The starting design is a 115-residue nanobody directed at a protein-tyrosine-phosphatase from Peronosporaceae.

Target sequence: MSFMPHVNDLVSRGVRAVVNMCDEYAGPEKQYKRQHIQQLRLPTVDHAEPSLSALEAAVSFIRAQKQRGVRTYVHCKAGSGRSAAVALCWLVAHRGMTPQEAQTYLNEKRQVRPSLYLQPNVRAFCNKISGE

Starting design: QVQLVESGGGLVQAGGSLRLSCAASGFTFSVLPFYWYRQAPGKEREWVAAILTNNDYTEYADSVKGRFTISRDNAKNTVYLQMNSLKPEDTAVYYCYVALLRDYWGQGTQVTVSA

Here is the predicted structure of the unmutated complex.
Amino acid sequence: MSFMPHVNDLVSRGVRAVVNMCDEYAGPEKQYKRQHIQQLRLPTVDHAEPSLSALEAAVSFIRAQKQRGVRTYVHCKAGSGRSAAVALCWLVAHRGMTPQEAQTYLNEKRQVRPSLYLQPNVRAFCNKISGE
Amino acid sequence: QVQLVESGGGLVQAGGSLRLSCAASGFTFSVLPFYWYRQAPGKEREWVAAILTNNDYTEYADSVKGRFTISRDNAKNTVYLQMNSLKPEDTAVYYCYVALLRDYWGQGTQVTVSA
Repeated sequence: MSFMPHVNDLVSRGVRAVVNMCDEYAGPEKQYKRQHIQQLRLPTVDHAEPSLSALEAAVSFIRAQKQRGVRTYVHCKAGSGRSAAVALCWLVAHRGMTPQEAQTYLNEKRQVRPSLYLQPNVRAFCNKISGE
Repeated sequence: QVQLVESGGGLVQAGGSLRLSCAASGFTFSVLPFYWYRQAPGKEREWVAAILTNNDYTEYADSVKGRFTISRDNAKNTVYLQMNSLKPEDTAVYYCYVALLRDYWGQGTQVTVSA
């Protein structure tokens, strides 16, 4: 689920970490603190691609939370752009997919923008995987 | 090359304090969360503390809440773990951790708490 969450829904699903890609929405920080949910804010203007550093920070955060058994929710406003770019990068870095395979996988699972893998910062992120 | 180097471990009596440091190099420190883990002999490595991009966003394992404080100095590319009211069960090798495209662990620093 990649659109704006309700805190009660996150708690019921066992989510204790959130990546918030919105520039337009700070998230319910007081509620997150009360529910012991750690929020990483990576503000990206709506309809813009995330920066390379935001993609790296998001994937880093998700990987680190997984290492300690914490479920992470990644969202933006509509779930089809900014957060989907993060999901694509995560699939390439974590699941060993090519960018095209990750794009196809995401399209089959939910409504996302069809050309995320062509975004310059997504390409830069994915090239780092292969160049390492 | 990515490097994490822990220091500050040692032998201390129960109730004492230690401050661990993790010097980081080879990547852009200020944009990434950092973590402390520990591993006691014969046990699995366990998470201890997390810090996001600044000192206001921290999280702790229940076993160390109120006793340990994680902090960071972005100008020095260093993460700290202040350990107070130490107990023998805190005895472990302590590791600094960051996730980039893969997992990076320091070599660890030994903390030994005597009764």

Residues are numbered sequentially along each chain, not by an antibody scheme. Every structure and binding outcome here is computed, and none is measured.

The nanobody sits across the target helix that includes Ser60 to Arg68. From CDR1, Pro33 rests on target Phe61 and Tyr35 on target Ala64. In CDR2, Leu52 lies against target Gln38, Leu40 and Phe61, while Glu59 forms salt bridges with target Arg16 and Arg68. In CDR3, Tyr97 and Ala99 lie along the helix, Asp103 pairs with target Arg63, and Leu101 reaches target Ile129 and Glu132. Framework residues Trp47 and Trp105 cover target Arg68 and Gln67, respectively.

Each mutant is compared with the parent sequence, meaning the best design up to that point.

## Mutant 1: Y57L, A99S, R102E

The set Y57L, A99S and R102E is predicted to underperform the parent sequence by a wide margin. In the parent, Ala99 hydrogen-bonds through its backbone to target Ser60 and sits against target Arg63 and Ala64, whereas Tyr57 and Arg102 only graze the surface. A hydroxyl may fit poorly at position 99, but the mutant cannot be placed reliably and no single mutation can be blamed.

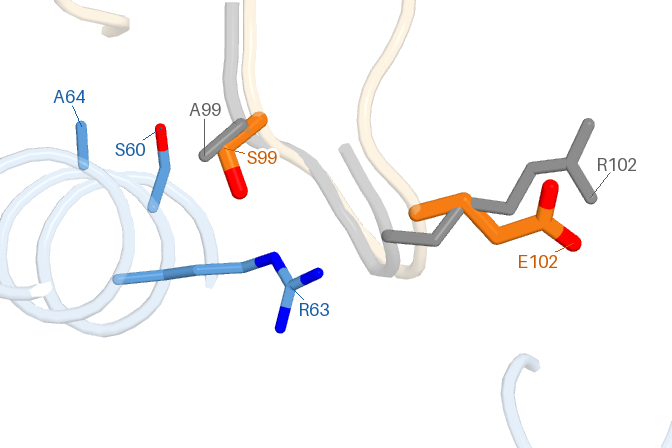
A99S and R102E near target Ser60, Arg63 and Ala64, with old side chains in gray, new ones in orange and target residues in blue. In every panel, a dashed line is a polar contact in that particular model; the text goes by what most predictions agree on, which may be fewer bonds.

## Mutant 2: N54D, N55G

The predicted interaction between the target and the N54D, N55G mutant suffers. Neither CDR2 position holds a lasting contact before or after, and binder Tyr57 even settles against target Gln38, so the contacts do not explain the loss.

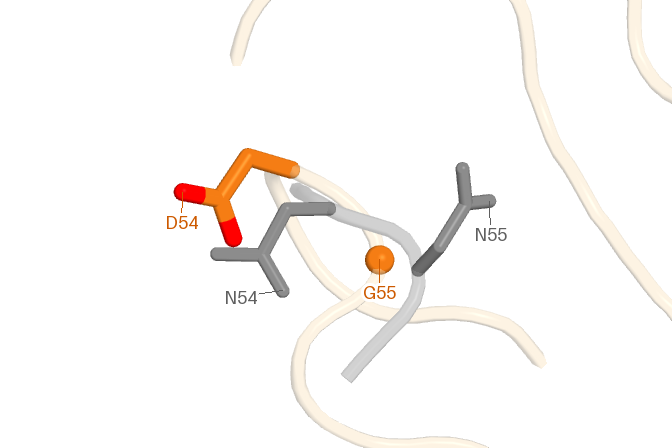
N54D and N55G, with the old binder laid onto the new pose and no target residue close enough to draw.

## Mutant 3: L32K, Y104E

Introduced into the parent sequence, L32K and Y104E produce a large loss in predicted binding. Binder Leu32 originally skims target Glu56, Ala57 and Ser60, and binder Tyr104 brushes target Glu132. The mutant has no dependable placement, so repulsion between the new glutamate and target Glu132 is only one possible cause.

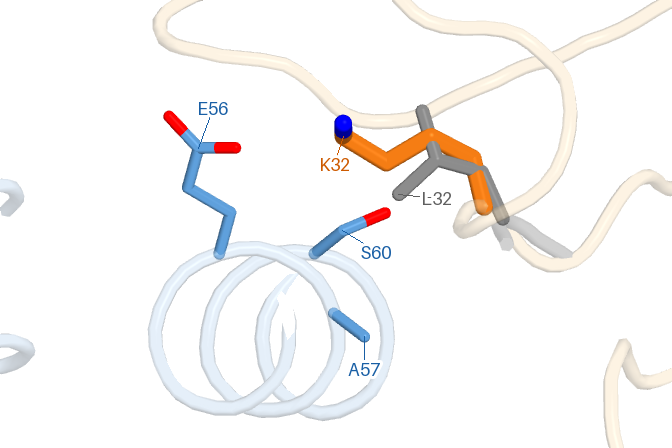
L32K beside target Glu56, Ala57 and Ser60.

## Mutant 4: Y97F, L101V

The pair Y97F and L101V is computed to fall far behind the parent sequence. Binder Tyr97, which covers target Ala64 and Gln67, loses its hydroxyl, and the side chain facing target Ile129 and Glu132 gets shorter. Both changes are conservative, yet together they leave no convincing bound arrangement.

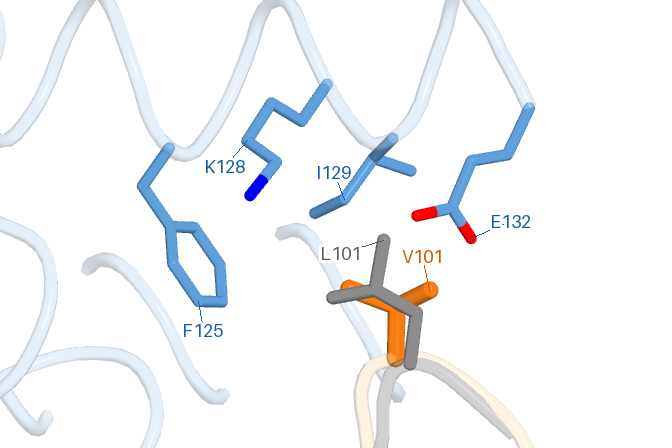
L101V with target Phe125, Lys128, Ile129 and Glu132.

## Mutant 5: L100Y

The modelled interaction between the target and the L100Y mutant benefits. Binder Leu100 only brushes target Arg63, but Tyr100 lies against target Glu56 and hydrogen-bonds to it. Tyrosine probably suits the site because its ring offers a broad surface and its hydroxyl can donate to a carboxylate. Binder Tyr35 also picks up contact with target Arg68. L100Y is carried forward.

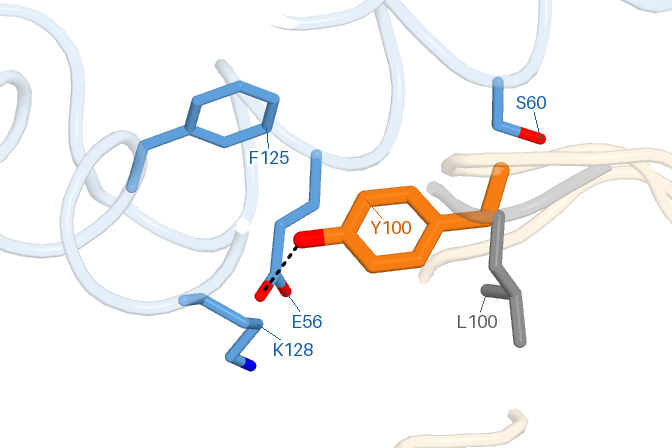
L100Y among target Glu56, Ser60, Phe125 and Lys128.

## Mutant 6: Y100L, R102N, Y104F

In the parent sequence, Y100L, R102N and Y104F cause a steep drop in predicted binding. Back at position 100, leucine gives up the hydrogen bond and packing with target Glu56. Binder position 102 stays marginal, and position 104 loses its faint contact with target Glu132. The reversion plausibly contributes, given mutant 5, though the other mutations may share the cost.

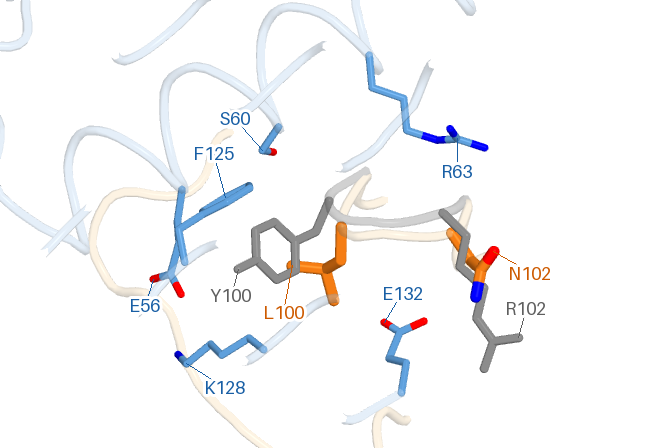
Y100L and R102N with target Glu56, Ser60, Arg63 and Glu132.

## Mutant 7: S30N, Y57D

Together, S30N and Y57D are predicted to outperform the parent sequence. Binder position 30 stays unengaged, and position 57 trades a glancing contact with target Glu29 for one with target Gln39. Binder Leu32 gains packing against target Glu56, but binder Tyr35 and Glu59 lose their hold on target Arg68, as does binder Leu52 on target Gln38. These shifts give no clear reason for the gain. Both mutations are carried forward.

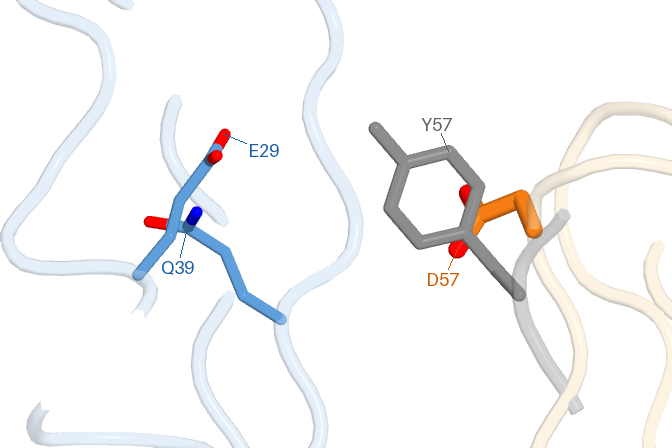
Y57D near target Glu29 and Gln39.

## Mutant 8: Y35M, L101V

With Y35M and L101V, the computed interaction with the target suffers badly. Binder Met35 keeps target Ala64 and adds Arg68, while the shorter Val101 keeps target Ile129 but loses Glu132. Binder Leu32 also leaves target Glu56. New contacts appear elsewhere, including a hydrogen bond from binder Tyr37 to the backbone of target Gln67, so the size of the loss is hard to explain.

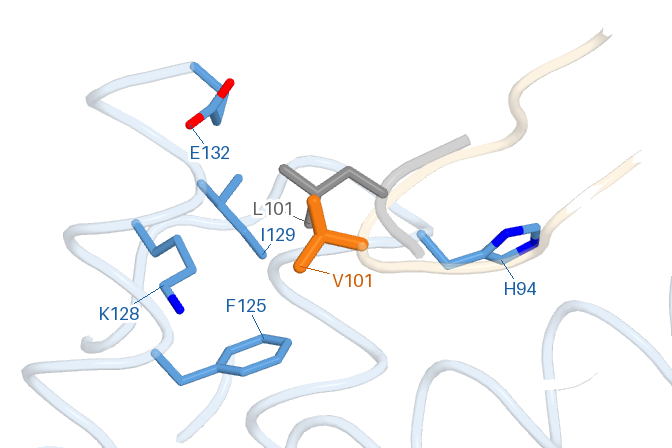
L101V facing target His94, Phe125, Lys128, Ile129 and Glu132.

## Mutant 9: P33L

Introduced alone, P33L produces a large loss in modelled binding. Leucine rests on target Phe61 just as proline does. Binder Arg102 gains a salt bridge to target Glu132, and binder Leu32 comes off target Glu56. Proline restricts the backbone, so it may help shape CDR1 in this parent, but the contacts do not settle the question.

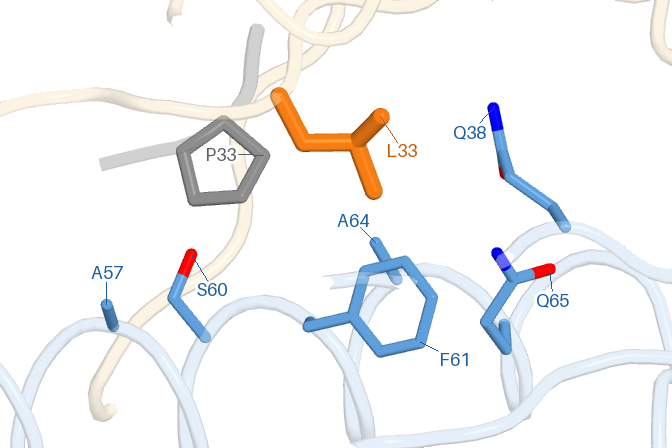
P33L with target Phe61 and nearby Gln38, Ala57, Ser60, Ala64 and Gln65.

## Mutant 10: Y35H, Y97V, L101R

The set Y35H, Y97V and L101R is expected to fall far short of the parent sequence. It shrinks the tyrosines covering target Ala64 and puts a charge where leucine meets the nonpolar target Ile129. Lost hydrophobic packing is a reasonable guess, although no trustworthy complex emerges to confirm it.

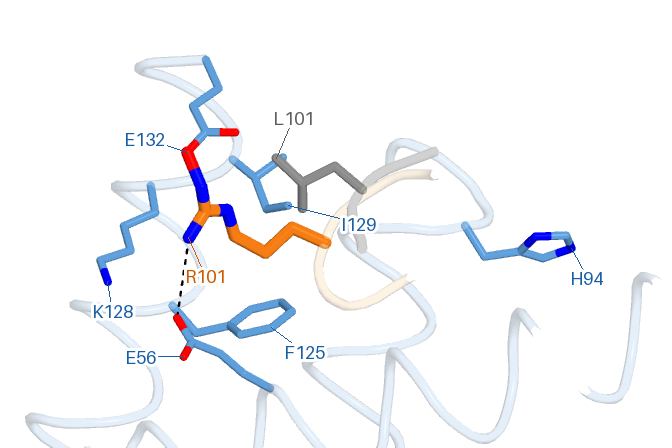
L101R near target Glu56, His94, Phe125, Lys128, Ile129 and Glu132.

## Mutant 11: V31T

The predicted interaction between the target and the V31T mutant is essentially unaffected. Threonine has nearly the shape of valine and leans on target Ser53 in the same way, with no evident benefit from its hydroxyl. The parent sequence keeps Val31.

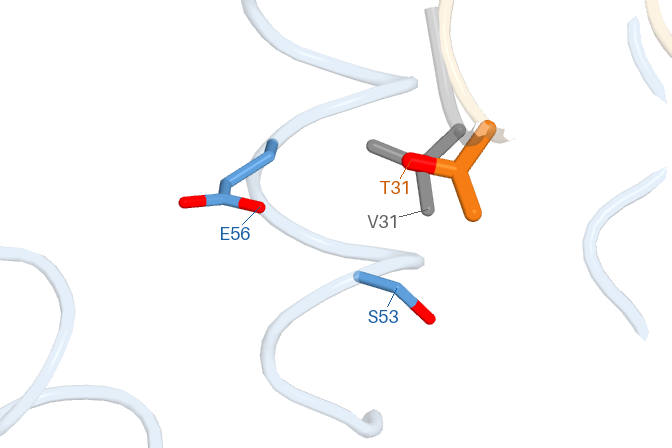
V31T beside target Ser53 and Glu56.

## Mutant 12: P33V, Y97P

Placed in the parent sequence, P33V and Y97P sharply reduce predicted binding. They replace the binder's proline on target Phe61 and its tyrosine on target Ala64 and Gln67, and the mutant's position becomes uncertain. Proline at 97 removes both an aromatic ring and a backbone hydrogen-bond donor, which could disturb the base of CDR3, but its effect is not isolated.

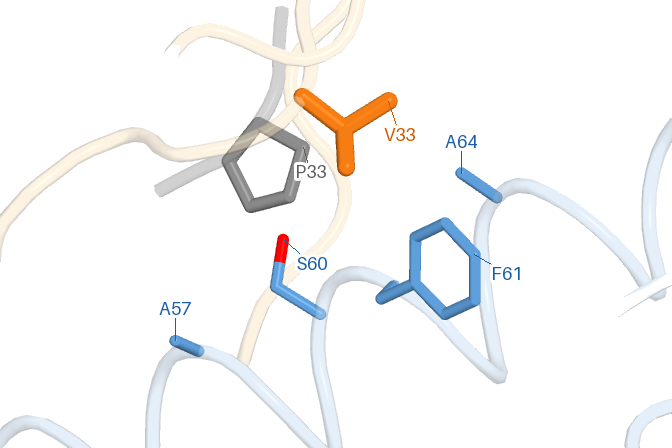
P33V against target Ala57, Ser60, Phe61 and Ala64.

## Mutant 13: Y97W, L101F

The pair Y97W and L101F is predicted to underperform the parent sequence greatly. Binder Trp97 still covers target Ala64 and Gln67, and Phe101 keeps target Ile129 while exchanging Glu132 for Phe125 and Lys128. CDR2 gains contacts with target Gln38 and Arg68, but binder Ala99 loses target Ala64 and binder Trp105 loses target Gln67. The bulkier rings may lift their neighbours off the helix.

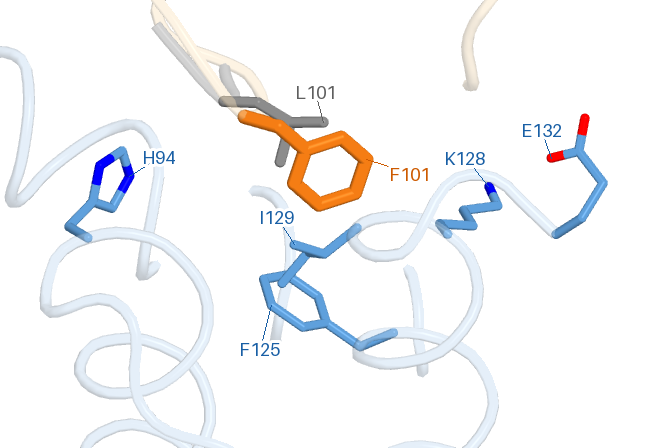
L101F among target His94, Phe125, Lys128, Ile129 and Glu132.

## Mutant 14: L52G, E59S, Y100H

With L52G, E59S and Y100H, the modelled interaction suffers severely. In the parent, Leu52 covers target Leu40 and Phe61, Glu59 lies against target Gln38, and Tyr100 hydrogen-bonds to target Glu56. Shrinking them all probably removes support across the interface, though the mutant's placement is too uncertain to show new contacts.

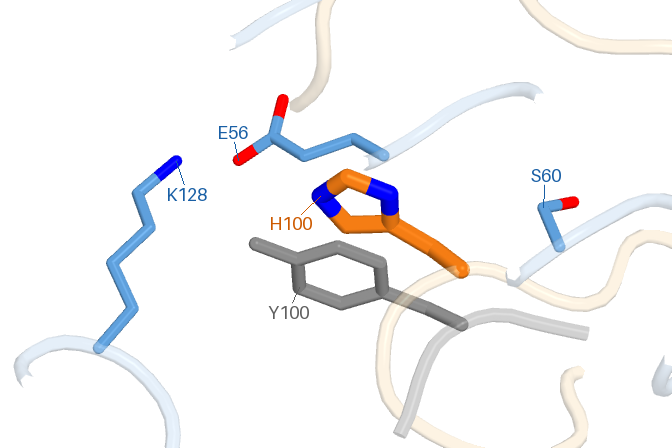
Y100H near target Glu56, Ser60 and Lys128.

## Mutant 15: P33L, Y35M, L101V

Introduced together, P33L, Y35M and L101V produce a gain in predicted binding. Binder Leu33 extends from target Phe61 to Ala64 and Gln65, and binder Met35 from target Ala64 to Gln65 and Arg68. Binder Val101 retains target Ile129 and Glu132 and adds a backbone hydrogen bond to target Arg63. In CDR1, Thr28 and Asn30 gain hydrogen bonds to target Lys128 and Ser53, respectively, while target Glu56 loses its packing with binder Leu32 and its hydrogen bond with binder Tyr100.

On this same parent, these mutations are predicted to be very harmful when split between mutants 8 and 9. They appear to depend on one another, perhaps because only the full set lets the nanobody reseat along the helix. All three are carried forward.

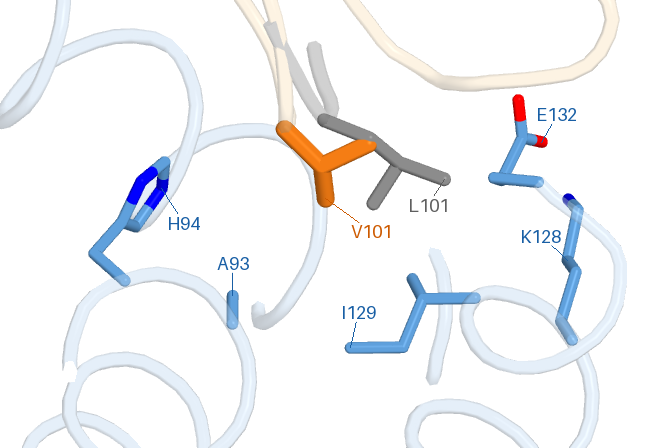
L101V with target Ala93, His94, Lys128, Ile129 and Glu132.

## Mutant 16: L52G, D57Y

The pair L52G and D57Y is computed to trail the parent sequence by a long way. Glycine gives up the contact of binder Leu52 with target Leu40 and Phe61. In this parent, Asp57 forms a salt bridge with target Lys33 and hydrogen-bonds to target Gln38. Tyrosine instead lies on target Gln38, Gln39 and Phe61 and bonds to target Gln65.

Binder Thr28 and Asn30 also lose their holds on target Lys128 and Ser53, although binder Glu59 and Tyr100 regain their bonds to target Arg68 and Glu56. The lost nonpolar cover and the lost charge pair are both plausible causes, and they cannot be separated here.

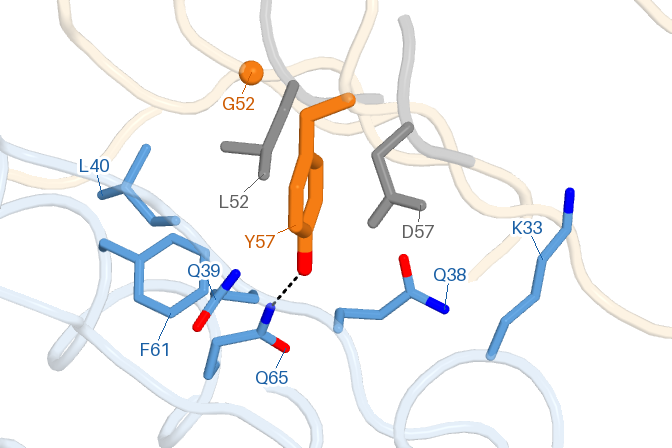
D57Y and L52G with target Lys33, Gln38, Gln39, Leu40, Phe61 and Gln65.

## The final design and what the target favors

The best design is mutant 15, which carries S30N, P33L, Y35M, Y57D, L100Y and L101V. It is predicted to bind far better than the starting design, and its interface is modelled with confidence.

Final design: QVQLVESGGGLVQAGGSLRLSCAASGFTFNVLLFMWYRQAPGKEREWVAAILTNNDDTEYADSVKGRFTISRDNAKNTVYLQMNSLKPEDTAVYYCYVAYVRDYWGQGTQVTVSA

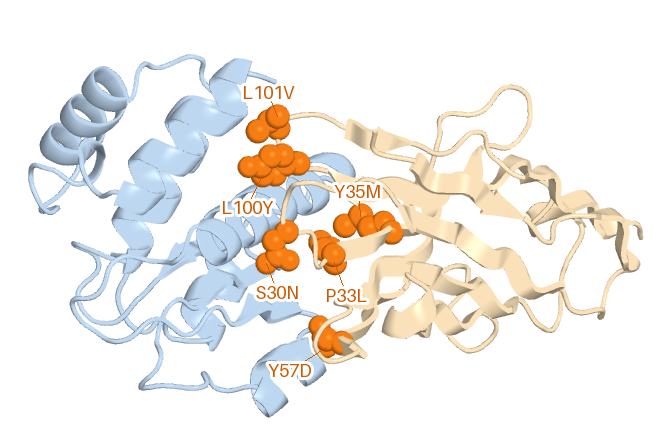
The whole final complex, with the target in pale blue, the binder in pale orange and side chains that differ from the start as orange spheres.

The predictions favor close, largely nonpolar cover of the target helix from Ser60 to Arg68. Binder Leu33, Met35, Tyr97 and the small Ala99 supply it, flanked by Trp47 and Trp105. Aliphatic side chains suit the neighbouring patches, with binder Leu52 on target Leu40 and Phe61 and binder Val101 on target Ile129. The binder's Leu33, Met35 and Val101 are favored as a set.

At binder position 100, tyrosine is preferred over leucine. It ends up against target Glu56, Ser60, Phe125 and Ile129 without its earlier hydrogen bond to Glu56, which suggests that the ring itself is useful. Around this core, the favored design meets basic residues with acidic ones, pairing binder Asp57 with target Lys33 and binder Asp103 with target Arg63, while binder Asn30 hydrogen-bonds to the target backbone at Ser53.

The predictions disfavor mutants that reduce binder position 52 to glycine, replace Tyr97, or put an aromatic or charged residue at 101, although each of these changes is seen only alongside others. Added contacts alone are a poor guide to predicted binding, and mutations that lose separately can be worth testing together.